Student: What makes this site hard chemically? I see two exposed strand edges with backbone groups lacking partners, greasy side chains between them, and charged residues scattered around the rim.

Tutor: That is the problem. A binder has to pair with the strand edges, cover the greasy patches and still respect the charges. The target is a Transposase IS200-like domain-containing protein from Rhodothermales. Everything here is computed: better or worse refers to modelled interfaces, not to affinities anyone has measured.

Student: Here are the two chains.
Target: MSLPAYTDDGVVVHWLRYHVVLVTRRQRPFFEDAALAARADELIRRAAEGLGCEVAACEVRPTHVVLEVAAPSGLSPLSVATRIARGAAGPLKAESEAVRRSGAAFVHRYLVSTEAVPEGGCAAFVARVPTR
Starting binder, a 93-residue minibinder: SQKKLEKRLEKILDRYAKKKEKGELSEKEKDIFEQILSTLSPAGSKIFEKFAKYYPENFIFLAPGAKYSLSEKDGKLILKMKSGENQAKIILN

Co-folded model of the target and the binder:
């Protein structure tokens, strides 16, 4: 019984834009440190561009990041969020004692939306991330 | 008919789920499985509910007003979703 012919037909996905919210581990305000915030912006943009995404906006706030990207065909919204976060997290951890002591830059919980997330919705999502 | 196409989609998802349980999904197949589930999740699909345990609990994907449709072309199943001006199209055998 052969499986490849049925599962390899390809996927064409035409999502115009994703809005991604990333939250710091335990809601630690890492990015109150302006130098670290600027560095996070650079690293997030680099990670997104390395995936072939185009970054329309990246706002780094003390406990979370709001990112707007156009992603290439074939990347799921889950892959976009996880790969960008992971691509930025390693360097952030290497460059910041606060991040290292926390164990990670970002919690492994992601919000992705095809439309801008209203500020109330963003705040609610961040608030659900455990602080301990 | 729509019911026939939905049963066909369920069989495809069952095949992916079984491969995932055996650790046999390739990275491409993992992405396809996640994309199918991401297409079904925002529309409140009953099919999604059957396979929701394979979708990571730590992800929330929002696509306001999302509606999906199934069609067939050249023997292949086509799954589409629209949410405003955003769209997804997945072609499956």
């Amino acid at each position: 019984m052969s499986l490849p012919a049925y599962t390899d037909d390809g996927v064409v996905v035409h999502w115009l834009r994703y809005h991604v919210v990333l939250v710091t581990r335990r809601q630690r305000p890492f990015f109150e440190d302006a130098a670290l915030a600027a560095r996070a912006d650079e690293l997030i943009r680099r990670a997104a561009e390395g995936l072939g995404c185009e970054v329309a906006a990246c706002e780094v706030r003390p406990t979370h990041v709001v990112l707007e990207v156009a992603a290439p065909s074939g990347l799921s919204p889950l892959s976009v969020a996880t790969r960008i976060a992971r691509g930025a997290a390693g360097p952030l951890k290497a460059e910041s004692e606060a991040v290292r002591r926390s164990g990670a830059a970002f919690v492994h919980r992601y919000l992705v939306s095809t439309e801008a997330v209203p500020e109330g919705g963003c705040a609610a999502f961040v608030a659900r991330v455990p602080t301990r | 008919s729509q019911k026939k196409l939905e049963k066909r989609l369920e069989k495809i998802l069952d095949r992916y789920a079984k491969k995932k349980e055996k650790g046999e999904l390739s990275e491409k197949e993992k992405d396809i499985f996640e994309q199918i589930l991401s297409t079904l999740s925002p529309a409140g699909s009953k099919i999604f509910e059957k396979f929701a345990k394979y979708y990571p609990e730590n992800f929330i994907f929002l696509a306001p007003g999302a509606k999906y449709s199934l069609s067939e072309k050249d023997g292949k199943l086509i799954l589409k979703m629209k949410s405003g001006e955003n769209q997804a199209k997945i072609i499956l055998n």

Tutor: In the starting model, binder strand residues 58 to 62 run along the target's Y110 to T114, and the binder's last strand lies near the target's V11 to R17. A binder helix carrying D31, E34 and Q35 sits over the target's S76 to S79.

Student: Take F59->V. The binder's F59 packs against L78, T82 and Y110 of the target. Does the mutation raise binding?

Tutor: It does, by prediction, and plainly. V59 still touches L78 and Y110 but gives up T82, while the binder's D31 gains contact with G74 and hydrogen bonds to S76. Perhaps the smaller side chain simply suits this spot better. V59 is carried forward into the parent.

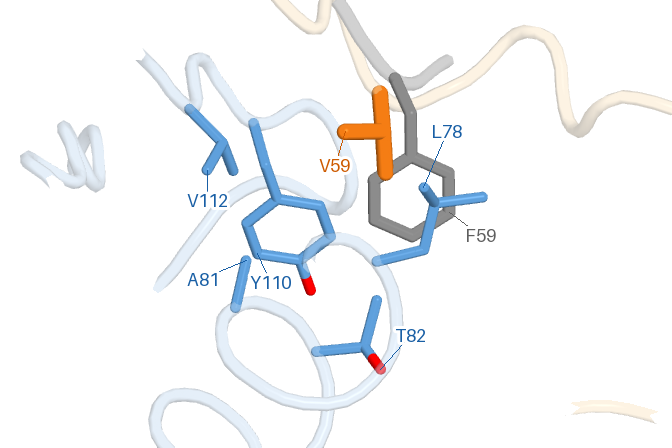
F59->V in close-up, with the old side chain gray, the new one orange and target residues including L78, T82 and Y110 blue. These views use one predicted model apiece and draw its polar contacts as dashes; some don't hold up in repeat predictions, and the text doesn't count them.

Student: Characterise the effect of K28->Y/N58->M/I91->M. K28 only grazes the target's D9. N58 hydrogen-bonds through its side chain to the backbone of H108 and pairs backbone to backbone with Y110. I91 pairs the same way with V11.

Tutor: Unfavourable: predicted binding suffers badly. The model finds no settled placement for this mutant, so its new contacts can't be read. Methionine can't replace the hydrogen bond from N58's side chain, which may contribute, but the three mutations can't be separated. The parent stays.

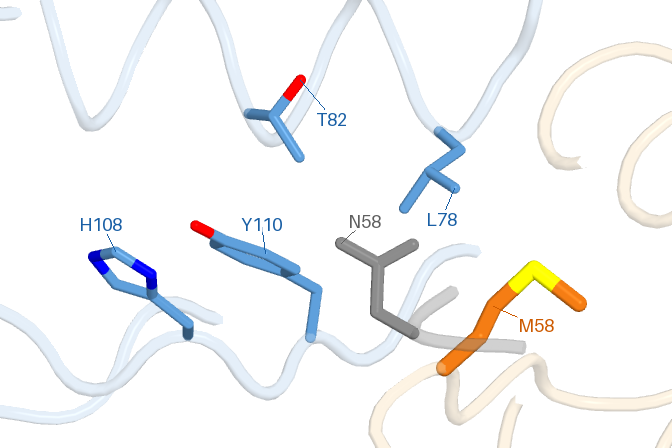
N58->M in close-up, with target residues L78, T82, H108 and Y110.

Student: If you tried N58->S/V59->M/P64->E, what would you anticipate? N58 holds H108 and Y110, V59 rests on L78 and Y110, and P64 packs against the target's E115.

Tutor: A steep decline in predicted binding. Again the modelled binder has no dependable position, so there are no contacts to compare. E64 would bring a negative charge towards the target's E115, one possible cost among three changes. The parent is unchanged.

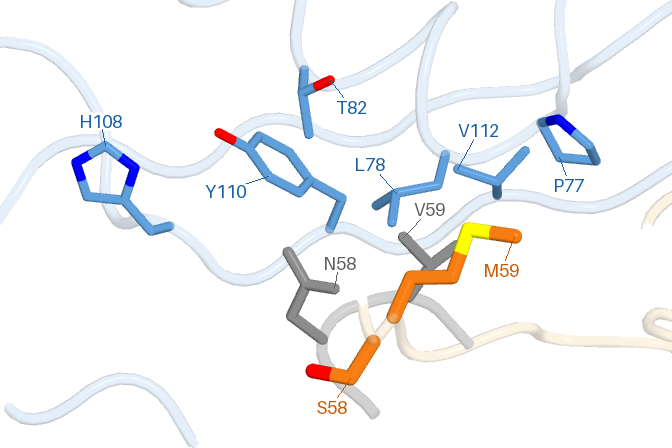
V59->M and N58->S in close-up, with target residues including L78, H108 and Y110.

Student: Does K28->E/E34->D/V59->F raise binding? K28 brushes D9, E34 hydrogen-bonds to S76 and packs on S76 and L78, and V59 touches L78 and Y110.

Tutor: It doesn't; it is predicted to lower it. E28 finds nothing steady, and D34 just skims S76 and L78. F59 covers P77, L78, Y110 and V112, yet the binder's D31 loses its contacts with G74 and S76. The larger ring at 59 may again be a poor fit, though this mutant can't isolate it. V59 remains in the parent.

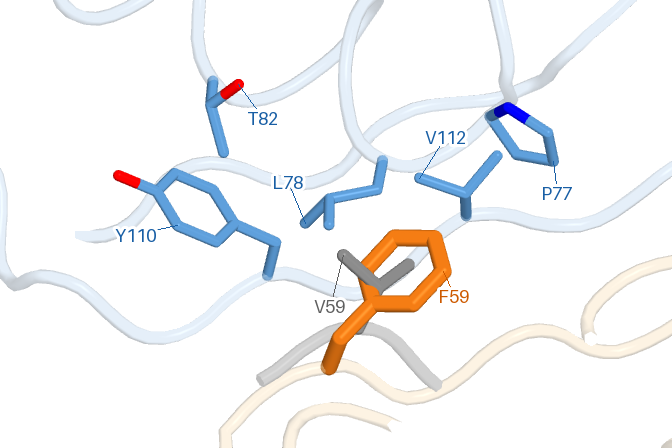
V59->F in close-up, with target residues P77, L78, T82, Y110 and V112.

Student: Characterise the effect of Q35->D. Q35 packs against the target's V12, L75 and S76, and its side chain hydrogen-bonds to the backbone of L75.

Tutor: Unfavourable: binding is expected to suffer. D35 keeps only S76. The binder's M81 and A88 pick up W15, but that doesn't rescue the mutant. Aspartate is shorter as well as charged, so it probably reaches less of this surface. Q35 stays.

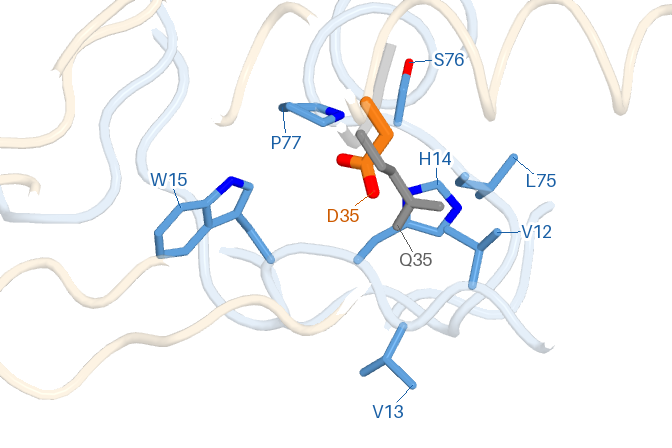
Q35->D in close-up, with target residues including V12, L75 and S76.

Student: What outcome would you anticipate for A63->I? A63 is a small loop residue packed on the target's T114.

Tutor: A large decline, according to the model. I63 still packs on T114, so the local contact doesn't explain it. Farther off, D31 loses G74 and the backbone of S76, and Q35 loses L75. The added bulk may disturb how the binder sits, but that is a guess. The parent keeps A63.

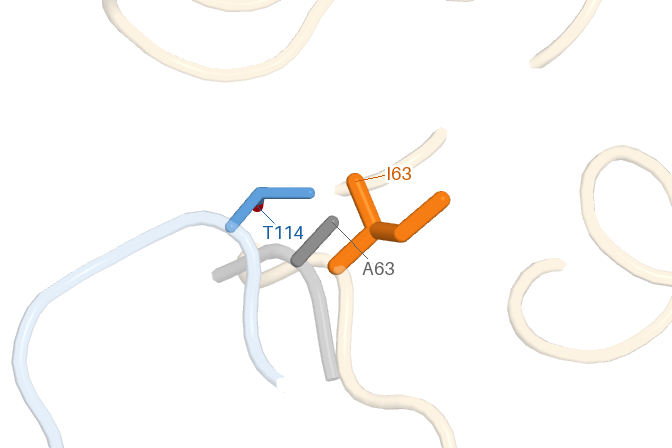
A63->I in close-up beside the target's T114.

Student: Back at position 35, does Q35->H raise binding? Q35 still has V12, L75, S76 and the backbone of L75.

Tutor: It does, in the prediction. H35 packs on V11, L75 and S76, and its side chain hydrogen-bonds to the backbones of S73 and L75. D31 also packs on S76, while I91's backbone pairing moves from V11 to G10. Histidine offers both a flat ring and polar nitrogens, which plausibly suits this mixed surface. H35 joins the parent.

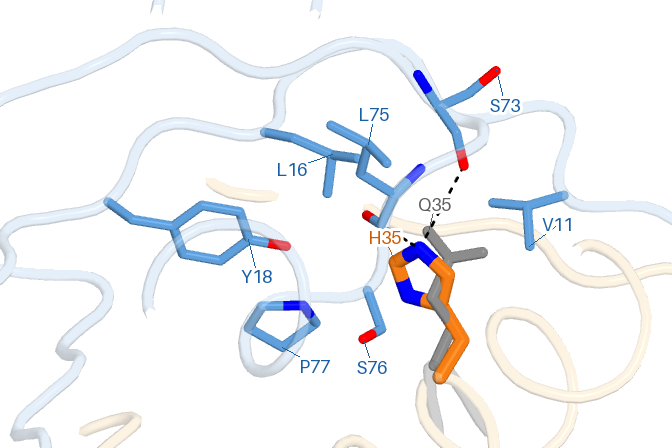
Q35->H in close-up, with target residues including V11, S73, L75 and S76.

Student: Characterise H35->N/V59->Y/E85->D. H35 has the contacts you just listed, V59 touches L78 and Y110, and E85 grazes W15.

Tutor: Unfavourable: predicted binding drops sharply. N35 packs on V11 and S76 and bonds to the backbone of G74. Y59 packs on P77, L78 and V112 and bonds to the backbone of L78. D85 still only grazes W15, and D31 loses G74, L75 and S76. Y59 is another large side chain where valine does well, but the blame can't be divided. The parent holds.

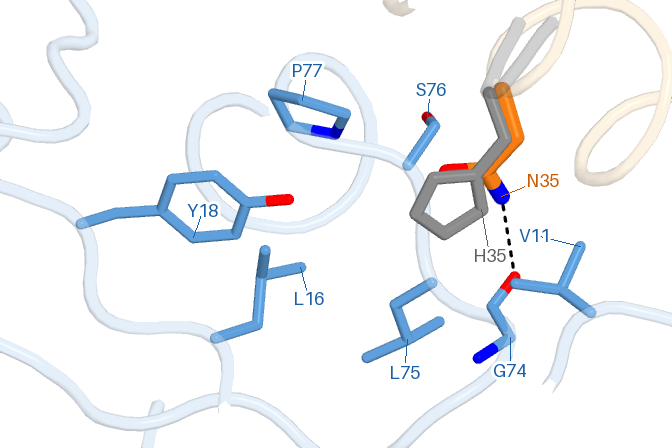
H35->N in close-up, with target residues including V11, G74, L75 and S76.

Student: What would you anticipate for E57->D/I60->E/A88->L? E57 touches nothing steadily. I60 pairs through its backbone with Y110 and V112 and packs on L111 and F125. A88 barely meets V13.

Tutor: An improvement in predicted binding. E60 keeps the backbone pairing and L111, gives up F125 and forms a salt bridge with the target's R128. L88 packs on L16, D57 still touches nothing steadily, V59 gains V112, and D31 loses S76. Opposite charges at E60 and R128 offer a sensible reason, but the three mutations were made together, so none earns sole credit. All three enter the parent.

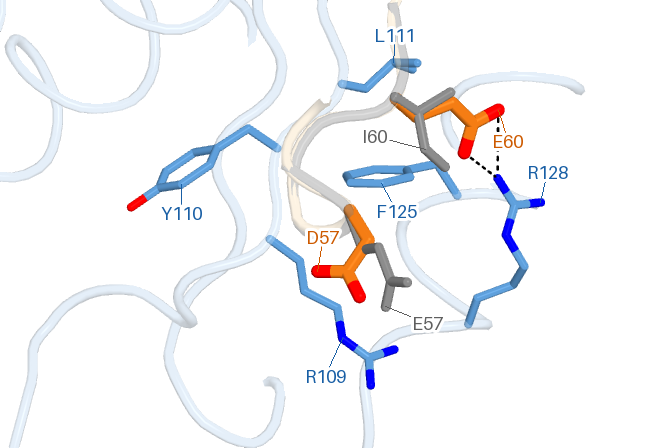
I60->E and E57->D in close-up, with target residues including L111, F125 and R128.

Student: Does F61->S raise binding? F61 packs on Y18, P77, V112 and T114 of the target.

Tutor: It doesn't; the prediction is a severe loss. S61 only skims V112. D31 regains S76 and E60 gains F125, but V59 loses V112. Serine is too small and polar to cover the greasy patch that the phenylalanine fills, which probably matters most. F61 stays.

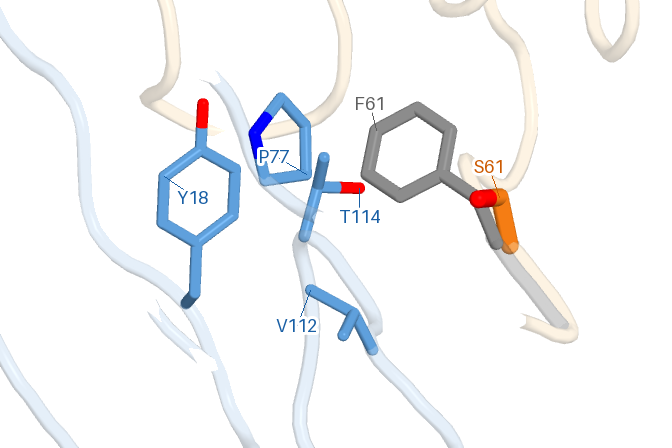
F61->S in close-up, with target residues Y18, P77, V112 and T114.

Student: Characterise K28->F. In the parent, K28 has no steady contact.

Tutor: Neutral: predicted binding is essentially unaltered. F28 packs on the target's L3, L88 adds V11 and I91 adds V12. The contacts don't explain why these additions bring no gain. K28 is retained.

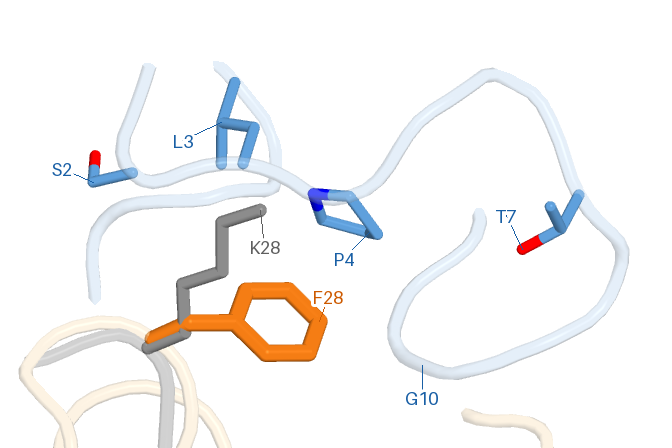
K28->F in close-up, with target residues including L3, T7 and G10.

Student: What would you anticipate for N86->K? N86 packs on L16, R17 and T114, and its side chain hydrogen-bonds to the backbone of R17.

Tutor: A decline in predicted binding. K86 packs on W15 and T114, bonds to the backbone of T114 and forms a salt bridge with E115. It loses L16 and R17, and the binder's S83 no longer packs on T114. The new charge pair apparently doesn't repay what is lost. N86 stays.

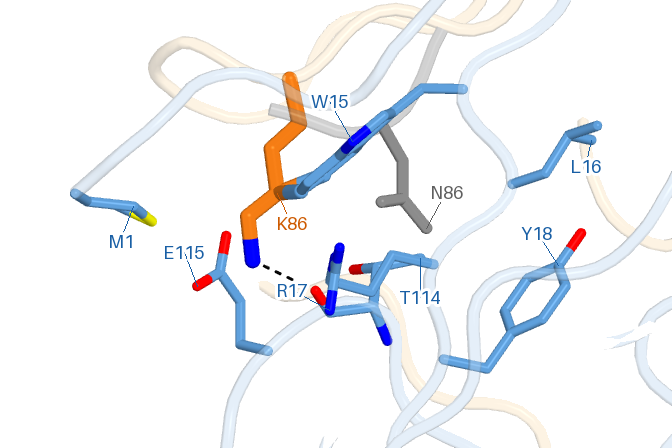
N86->K in close-up, with target residues including W15, L16, R17, T114 and E115.

Student: Does I90->P raise binding? I90 lies in the binder's last strand and packs on the target's Y6.

Tutor: It doesn't; predicted binding falls heavily. The whole binder shifts and P90 touches nothing steadily. Q87 loses its backbone pairing with W15, L88 loses L16 and N86 loses T114. D31 gains a salt bridge with R83 and H35 gains P77, without compensating. Proline has no backbone NH to offer and fits poorly within a strand, a likely cause. I90 remains.

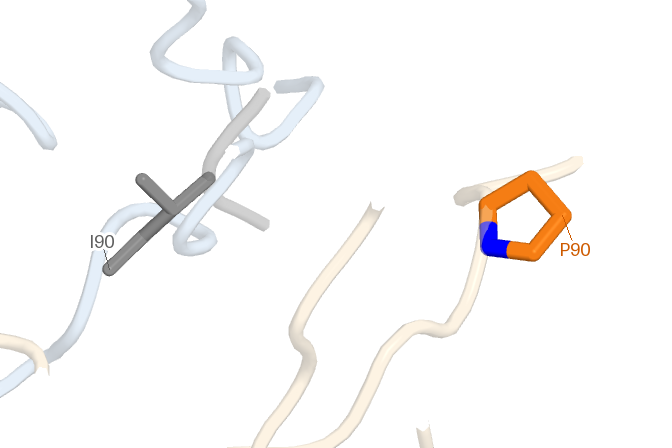
I90->P in close-up, with the old binder laid onto the new pose and no target residue near enough to be drawn.

Student: Characterise Y55->L. Y55 is a loop residue packed on the target's L78.

Tutor: Neutral: the model sees no real change. L55 also packs on L78, though the binder's S38 loses P77. Both side chains can offer L78 a greasy surface, which may be all this position needs. The parent keeps Y55.

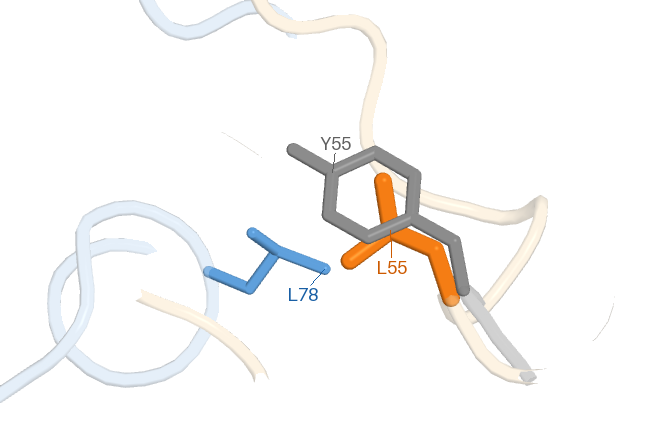
Y55->L in close-up beside the target's L78.

Student: What would you anticipate for N93->M? N93 is the last binder residue and just grazes D8.

Tutor: Essentially no change in predicted binding. M93 packs on T7 and D8, and its backbone hydrogen-bonds to D9. Contacts at a chain end may be worth little, though the model doesn't show why. N93 stays.

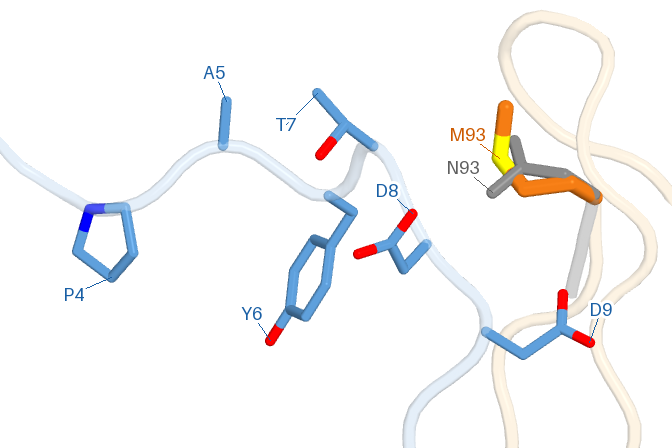
N93->M in close-up, with target residues including T7, D8 and D9.

Student: Does D31->E raise binding? D31 packs on G74 and L75, and hydrogen-bonds to S76, its backbone included, and to S79.

Tutor: It doesn't; predicted binding is flat. E31 keeps all those contacts and adds a salt bridge with the target's R83. That extra charge pair seems to bring little here. D31 is kept.

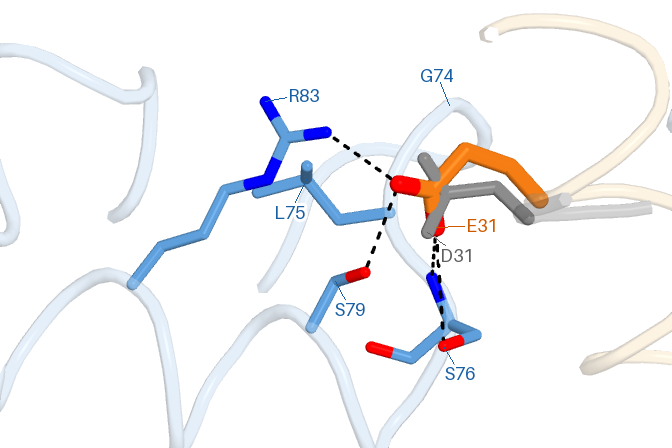
D31->E in close-up, with target residues G74, L75, S76, S79 and R83.

Student: So which design stands as the best?

Tutor: The parent carrying F59->V, Q35->H, E57->D, I60->E and A88->L. It is predicted to be far better than the start.
Final binder: SQKKLEKRLEKILDRYAKKKEKGELSEKEKDIFEHILSTLSPAGSKIFEKFAKYYPDNVEFLAPGAKYSLSEKDGKLILKMKSGENQLKIILN

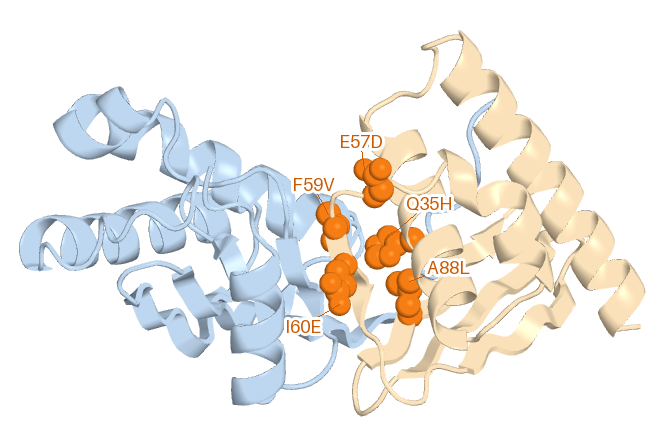
The whole final complex, target pale blue and binder pale orange, with the side chains that differ from the start as orange spheres.

Student: What does this target want from a binder?

Tutor: The predictions favor a strand from 58 to 62 paired with the target's Y110 to T114. Within it, 61 needs a large greasy ring over Y18, P77 and V112. Position 59 favors compact valine: phenylalanine ranks lower, and methionine and tyrosine appear only in failing combinations. Glutamate at 60 is promising opposite R128, as is leucine at 88 against L16, but neither was tested alone.

On the helix, 35 favors histidine over glutamine, and glutamine over aspartate. An acid at 31 serves the S76 region, whether aspartate or glutamate. N86 is worth keeping for R17's backbone, and N58 probably for H108's, though 58 changed only alongside other positions.

Avoid bulk at 63 and proline at 90, and be wary of a negative charge at 64 near E115. Don't count on added contacts at 28 or 93: the model gives them no clear benefit.